A nanobody against a Xanthomonadaceae helix-turn-helix transcriptional regulator

The starting design is a nanobody that lays its three binding loops (CDRs) and part of its framework against a largely helical surface of its target, a helix-turn-helix transcriptional regulator from Xanthomonadaceae.

Target: MSNSTPVPRGVVAARLRQARHLRGLSQREVGVRMGLDKDTASARISRYESESMTVSLESLFVLANALEVPPAYLVAGTSAMADAILCMEALSEKQQRDLATALASLTELTSEQRQDFIAKITSAGTEA

Starting design: EVQLVESGGGLVQAGGSLRLSCVASGISSRSPYDAWYRQPPGNERDWVATIGRRRTNYADSVKGRFTVSRDNAKNTLYLQMNSLEPEDTATYYCWDNSEDIWGQGTLVTVSS

Co-folded model of the target and the binder:
Amino acid sequence: MSNSTPVPRGVVAARLRQARHLRGLSQREVGVRMGLDKDTASARISRYESESMTVSLESLFVLANALEVPPAYLVAGTSAMADAILCMEALSEKQQRDLATALASLTELTSEQRQDFIAKITSAGTEA
Amino acid sequence: EVQLVESGGGLVQAGGSLRLSCVASGISSRSPYDAWYRQPPGNERDWVATIGRRRTNYADSVKGRFTVSRDNAKNTLYLQMNSLEPEDTATYYCWDNSEDIWGQGTLVTVSS
């Protein structure tokens, strides 16, 4: 694909690769989960990841389901935003609202205060 | 810049154990989602395990023998490998979801 590929292809390609690594899936496995024939499955996913093929909106939703991530994950502009979306997706709408408010408050802390708070939350032992 | 550095690889006899570490630098905390992969000589990189918020998932070939854990205070991901077999020989890589980056790898060789 030429260097003139639109930003949407690059974003989806990066997020697809990220989600695939998260789930430990090969390109073939993802394509098979999407309902593609196993002999052509890897080629389709490879073209998405190399940006040589556009992911339609319908394909995007099927792809997200295959990767067990919300569709929003696949269009997240950064890998960190995708990670945050995945974390938020597991919450109720009420919990999402409360967390978004908390995140807004965190931006008002000093770097030291924020790091300390984050360390306390994340140091509760092994991830359970 | 964020970097992941694996360590703890080496030569071990079949049946032995080894513990790998992956230290993250350049960030205050790691993603709640991290993974271990391995690349056997001459082969593609294979998924080993993913540690997430609610559960840890393992490739069938390592279930019951490998355990992933993390120490968030040290920004370190661990892979405890027990009952090692020659087919576990590979370069082991850690991967961080939030940064979507890989470490440089650490070689594990399991001799019979």

Numbering runs sequentially along each chain and follows no antibody scheme. All structures and effects on binding are computed estimates, not measurements.

The binder's Trp95 rests on the target's Gln18, His21 and Leu22, and its framework residues Tyr37 and Trp102 meet the same histidine. Its Tyr33 covers the target's Leu22, Leu86 and Cys87, while its Ser31, Asn97 and Ser98 gather around the target's Asp83. Each step alters the current lead, the best binder design so far.

In step 1, histidine in place of Asn97 in CDR3 is examined. Predicted binding is enhanced, and the variant becomes the current lead. Histidine keeps the hydrogen bonds to the target's Tyr73 and Asp83 and the backbone bond to its Gln18, but trades side-chain contact with Gln18 for packing against its Leu22. A ring that offers both polar atoms and a flat face may outweigh the contacts lost by the binder's Tyr33 and Ser98.

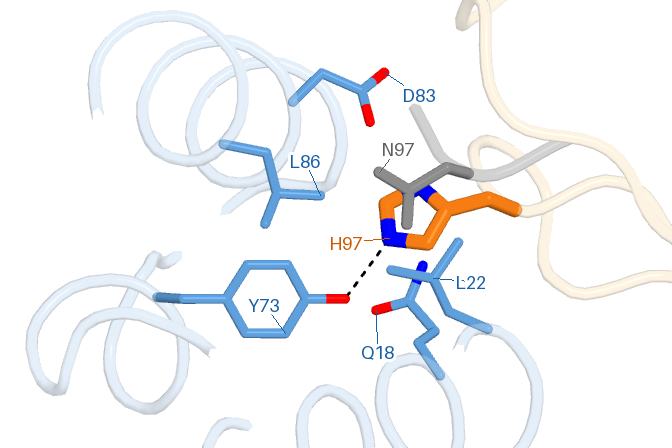
Histidine (orange) in place of Asn97 (gray), with the target's Gln18, Leu22, Tyr73, Asp83 and Leu86 in blue. Each close-up shows one of several predicted models, with close polar atoms joined by dashes; the discussion ignores those that don't recur across predictions.

If the binder takes proline in place of Ser31 and glycine in place of Thr50, its complex is expected to form far less readily. Ser31 in CDR1 starts out hydrogen-bonded to the target's Asp83, and Thr50 in CDR2 to the backbone of its Leu22. Both hydroxyls disappear, but the variant cannot be placed reliably, and neither change can be blamed alone.

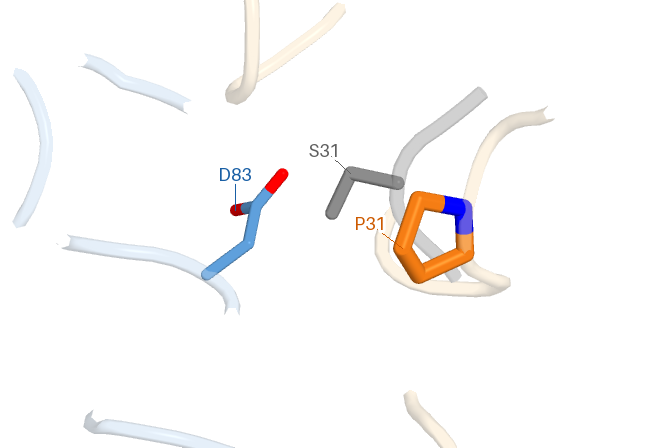
Proline in place of Ser31, overlaid on the earlier pose beside the target's Asp83.

When glutamate in place of Asp100 enters the current lead, predicted binding declines sharply. This CDR3 aspartate forms a salt bridge with the target's Arg17 and lies against its Gln18. Glutamate keeps the charge, so its extra length may be the difficulty, though no dependable structure shows how.

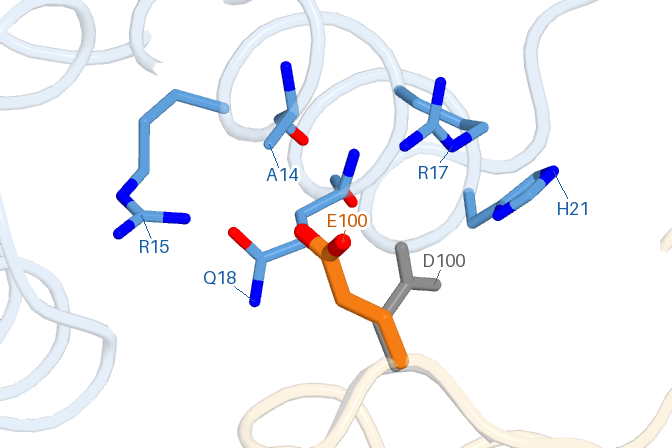
Glutamate in place of Asp100, overlaid on the earlier pose near the target's Arg17, Gln18 and His21.

In step 4, the computed effect of serine in place of Trp95 is strongly detrimental. The broad CDR3 indole spans the target's Gln18, His21 and Leu22. A small polar side chain presumably cannot cover that surface, and the binder's position becomes uncertain.

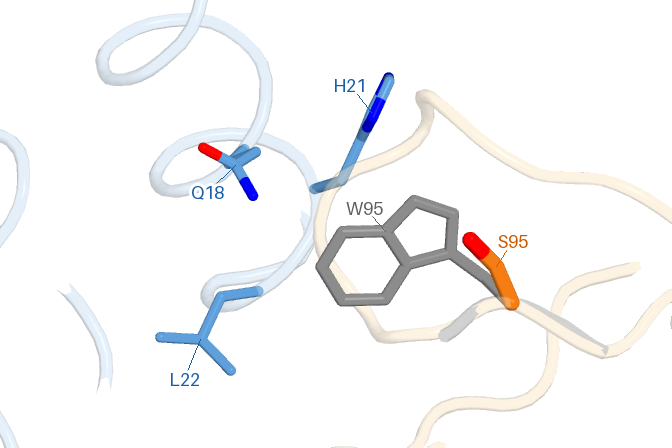
Serine in place of Trp95, overlaid on the earlier pose with the target's Gln18, His21 and Leu22.

With glutamate in place of His97, predicted affinity falls far below that of the current lead. No trustworthy arrangement emerges. A plausible reason is that a negative charge replaces the ring bonded to the target's Tyr73 and Asp83, and would repel that aspartate.

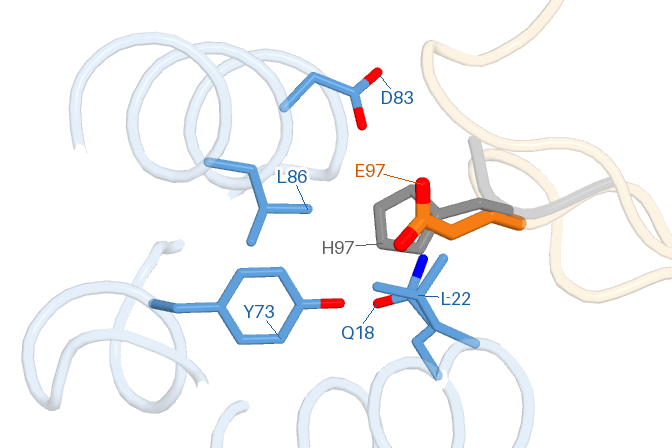
Glutamate in place of His97, overlaid on the earlier pose near the target's Gln18, Tyr73 and Asp83.

Step 6 examines valine in place of Tyr33 together with aspartate in place of Thr50. Modelled binding is diminished, and the nanobody sits differently. Valine makes no lasting contact, whereas the CDR1 tyrosine covers the target's Leu22 and Leu86. Aspartate exchanges threonine's bond to the target backbone for a salt bridge with the target's Arg20, apparently too little compensation.

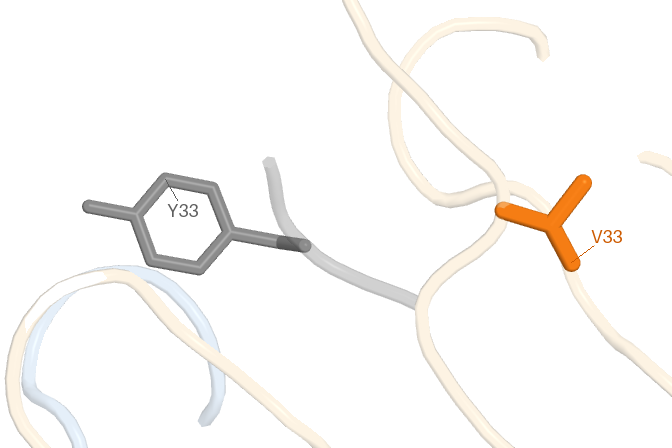
Valine in place of Tyr33, with the earlier binder overlaid on the new pose and no target residue near enough to draw.

If lysine stands in place of Tyr33 and glycine in place of His97, the complex is predicted to form much less readily. The changes remove two rings that touch the target's Leu22, along with histidine's means of bonding to its Tyr73 and Asp83. Either loss could matter, and the variant's placement is unresolved.

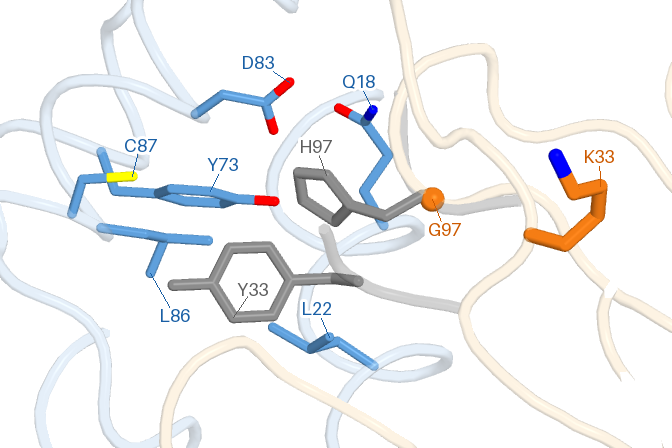
Glycine in place of His97 and lysine in place of Tyr33, overlaid on the earlier pose near the target's Leu22, Tyr73, Asp83 and Leu86.

When serine in place of Trp95 is combined with lysine in place of Ser98, computed binding drops steeply, with no reliable model of the complex. Ser98 bonds through its backbone to the target's Ser79, which lysine could in principle also do. Serine at 95 is already damaging alone, so the step shows only that lysine offers no rescue.

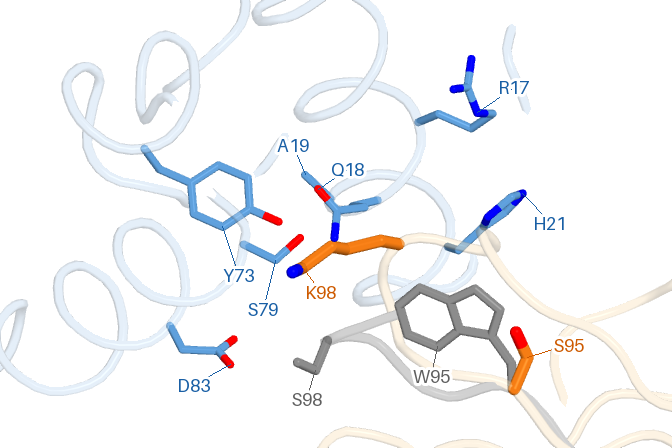
Lysine in place of Ser98 and serine in place of Trp95, overlaid on the earlier pose near the target's Gln18, His21, Ser79 and Asp83.

In step 9, the predicted effect of leucine in place of both Pro32 and Arg53 is favorable, and the pair joins His97 in the current lead. Beforehand, the CDR1 proline has no persistent contact and the CDR2 arginine only grazes the target's Cys87. Both leucines settle against that cysteine, suggesting that this nonpolar spot welcomes hydrocarbon.

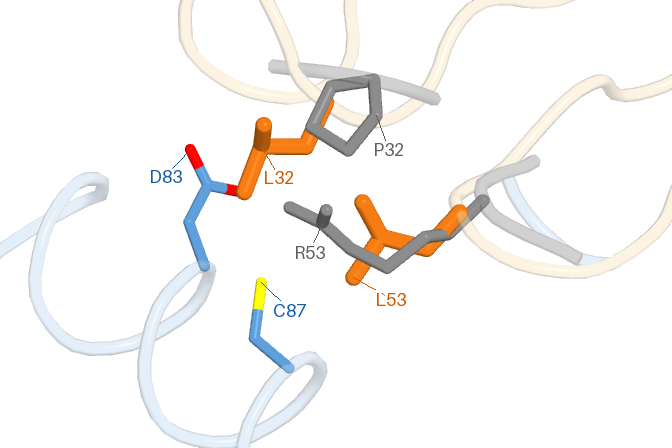
Leucines in place of Pro32 and Arg53, with the target's Asp83 and Cys87.

With glycine in place of Arg30, threonine in place of Tyr33 and arginine in place of Ser98, expected affinity is reduced. Arg98 turns a hydrogen bond with the target's Asp83 into a salt bridge. However, Gly30 gives up a faint contact with the target's Thr122, and Thr33 reaches its Leu22 but no longer its Leu86. The lost aromatic cover may be the larger cost.

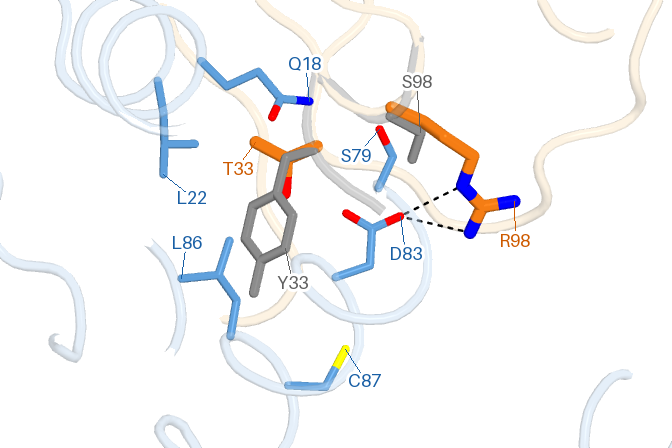
Arginine in place of Ser98 and threonine in place of Tyr33, with the target's Leu22, Ser79, Asp83 and Leu86.

Next, leucine in place of Trp95 is examined. Predicted binding is greatly diminished, and the binder's orientation is in doubt. Hydrophobic character alone seems insufficient to replace the flat indole on the target's Gln18, His21 and Leu22.

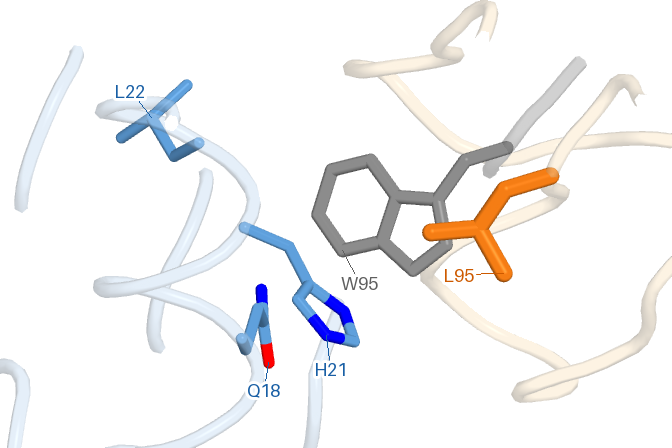
Leucine in place of Trp95, overlaid on the earlier pose with the target's Gln18, His21 and Leu22.

If the binder receives threonine in place of Leu53 and histidine in place of Ser98, its complex is expected to form more readily, and both changes are kept. His98 preserves the bonds to the target's Ser79 and Asp83 while adding packing against its Ser79 and Ala80. Thr53 only brushes the target's Cys87, but the binder's Tyr33 now lies against that residue and bonds to its backbone. The binder's Arg54 also gains packing with the target's Ala90, while His97 leaves the target's Leu22. The benefit may be spread across these adjustments.

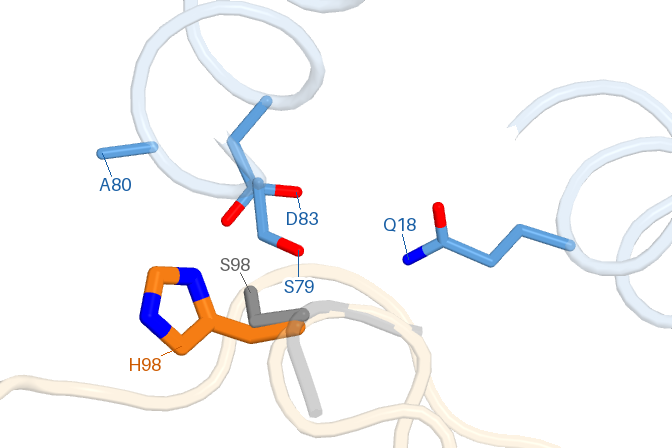
Histidine in place of Ser98, with the target's Gln18, Ser79, Ala80 and Asp83.

When step 13 introduces phenylalanine in place of Tyr33, methionine in place of Asp34 and arginine in place of Asn57, predicted binding improves, and all three pass into the current lead. Phe33 loses the hydrogen bond but still covers the target's Leu22, Leu86 and Cys87. Arg57 in CDR2, unlike the asparagine, reaches the target, pairing with its Glu68 despite the like charge of its nearby Arg23. The binder's His97 also picks up the target's Leu86. The salt bridge is a plausible contributor; position 34 has no stable contact before or after, so contacts cannot explain any part it plays.

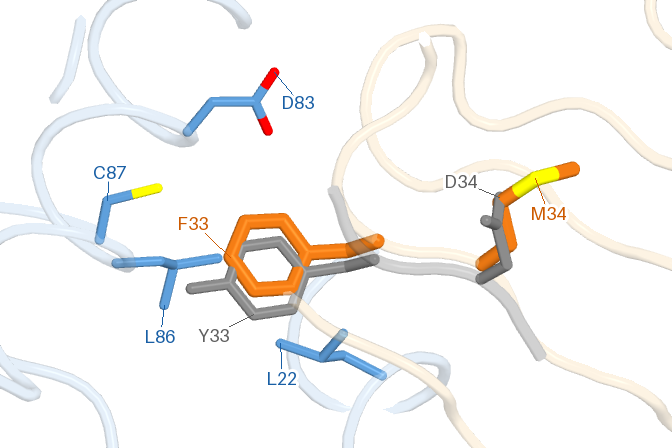
Phenylalanine in place of Tyr33 and methionine in place of Asp34, with the target's Leu22, Asp83, Leu86 and Cys87.

The modelled effect of isoleucine in place of Leu32 with phenylalanine in place of Trp95 is severely detrimental, leaving no well-defined complex. In the current lead, Leu32 leans on the target's Asp83 and Trp95 still spans its Gln18, His21 and Leu22. Earlier steps cast suspicion on the smaller ring at 95, but isoleucine may contribute.

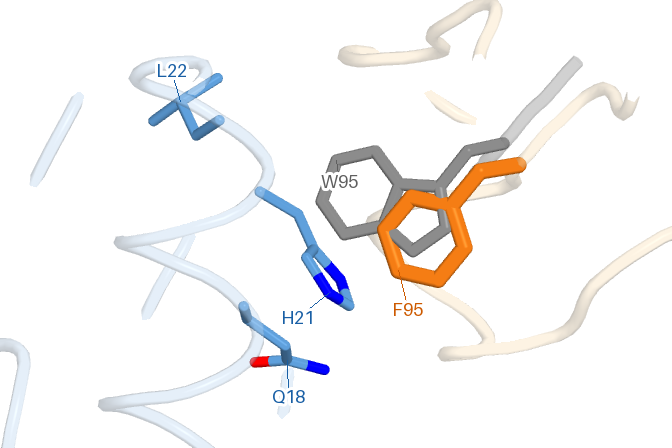
Phenylalanine in place of Trp95, overlaid on the earlier pose with the target's Gln18, His21 and Leu22.

With tyrosine in place of Arg54, predicted affinity is about the same, and the current lead stands. The CDR2 arginine skims the target's Ala90 and Leu91, whereas tyrosine rests against that alanine. Closer contact here appears to add little.

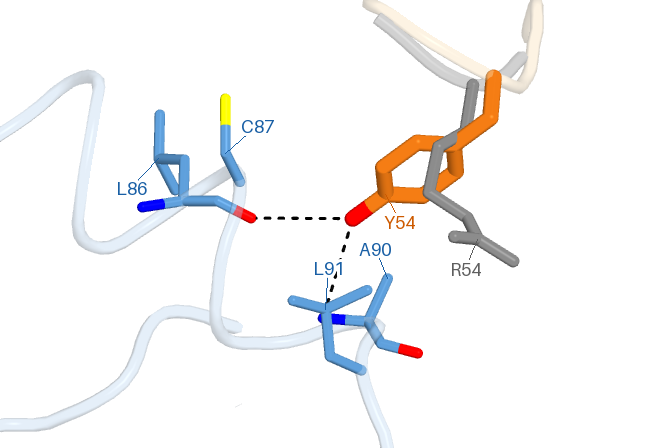
Tyrosine in place of Arg54, with the target's Leu86, Cys87, Ala90 and Leu91.

Step 16 examines isoleucine in place of Trp95, asparagine in place of His97 and serine in place of His98. Computed binding is greatly diminished. Ile95 makes no sustained contact. Asn97 and Ser98 both bond to the target's Gln18 and meet its Leu22 and Asp83 respectively, but the histidines' contacts with its Tyr73, Ala80 and Leu86 are gone. New contacts from the binder's Phe33 to the target's Asp83, and from the binder's Glu99 to the target's Ser79, apparently cannot make up for three missing rings.

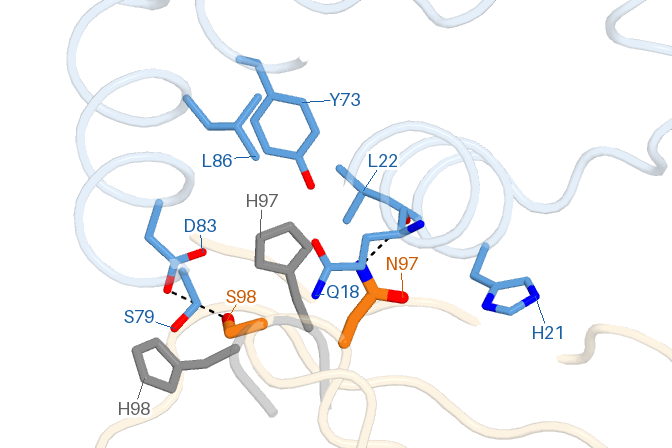
Asparagine in place of His97 and serine in place of His98, with the target's Gln18, Leu22, Tyr73, Ser79 and Asp83.

The best design overall comes from step 13. It carries Leu32, Phe33, Met34, Thr53, Arg57, His97 and His98, and is predicted to bind far better than the start, through a confidently modelled interface.

Final design: EVQLVESGGGLVQAGGSLRLSCVASGISSRSLFMAWYRQPPGNERDWVATIGTRRTRYADSVKGRFTVSRDNAKNTLYLQMNSLEPEDTATYYCWDHHEDIWGQGTLVTVSS

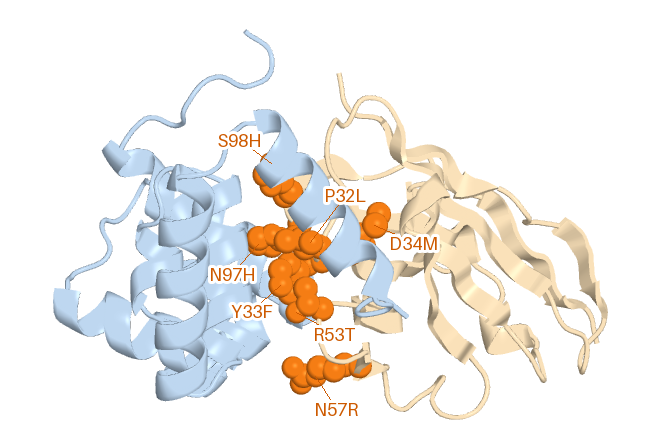
The whole final complex, with the target pale blue, the binder pale orange and side chains that differ from the start as orange spheres.

The predictions favor a binder that covers the target's His21 and Leu22 with aromatic side chains: tryptophan at 95, supported by the unvaried Tyr37 and Trp102, and phenylalanine or tyrosine at 33, extending to the target's Leu86 and Cys87. They favor histidine at 97 to bond with the target's Tyr73 and Asp83, and the short aspartate at 100 opposite its Arg17. The binder's Leu32, Arg57 and His98, and keeping its Thr50, are also favored, though only on the evidence of combined changes. The predictions argue against shrinking position 95, putting glutamate at 97 or 100 and, less directly, removing the ring at 33, even when a new salt bridge forms elsewhere.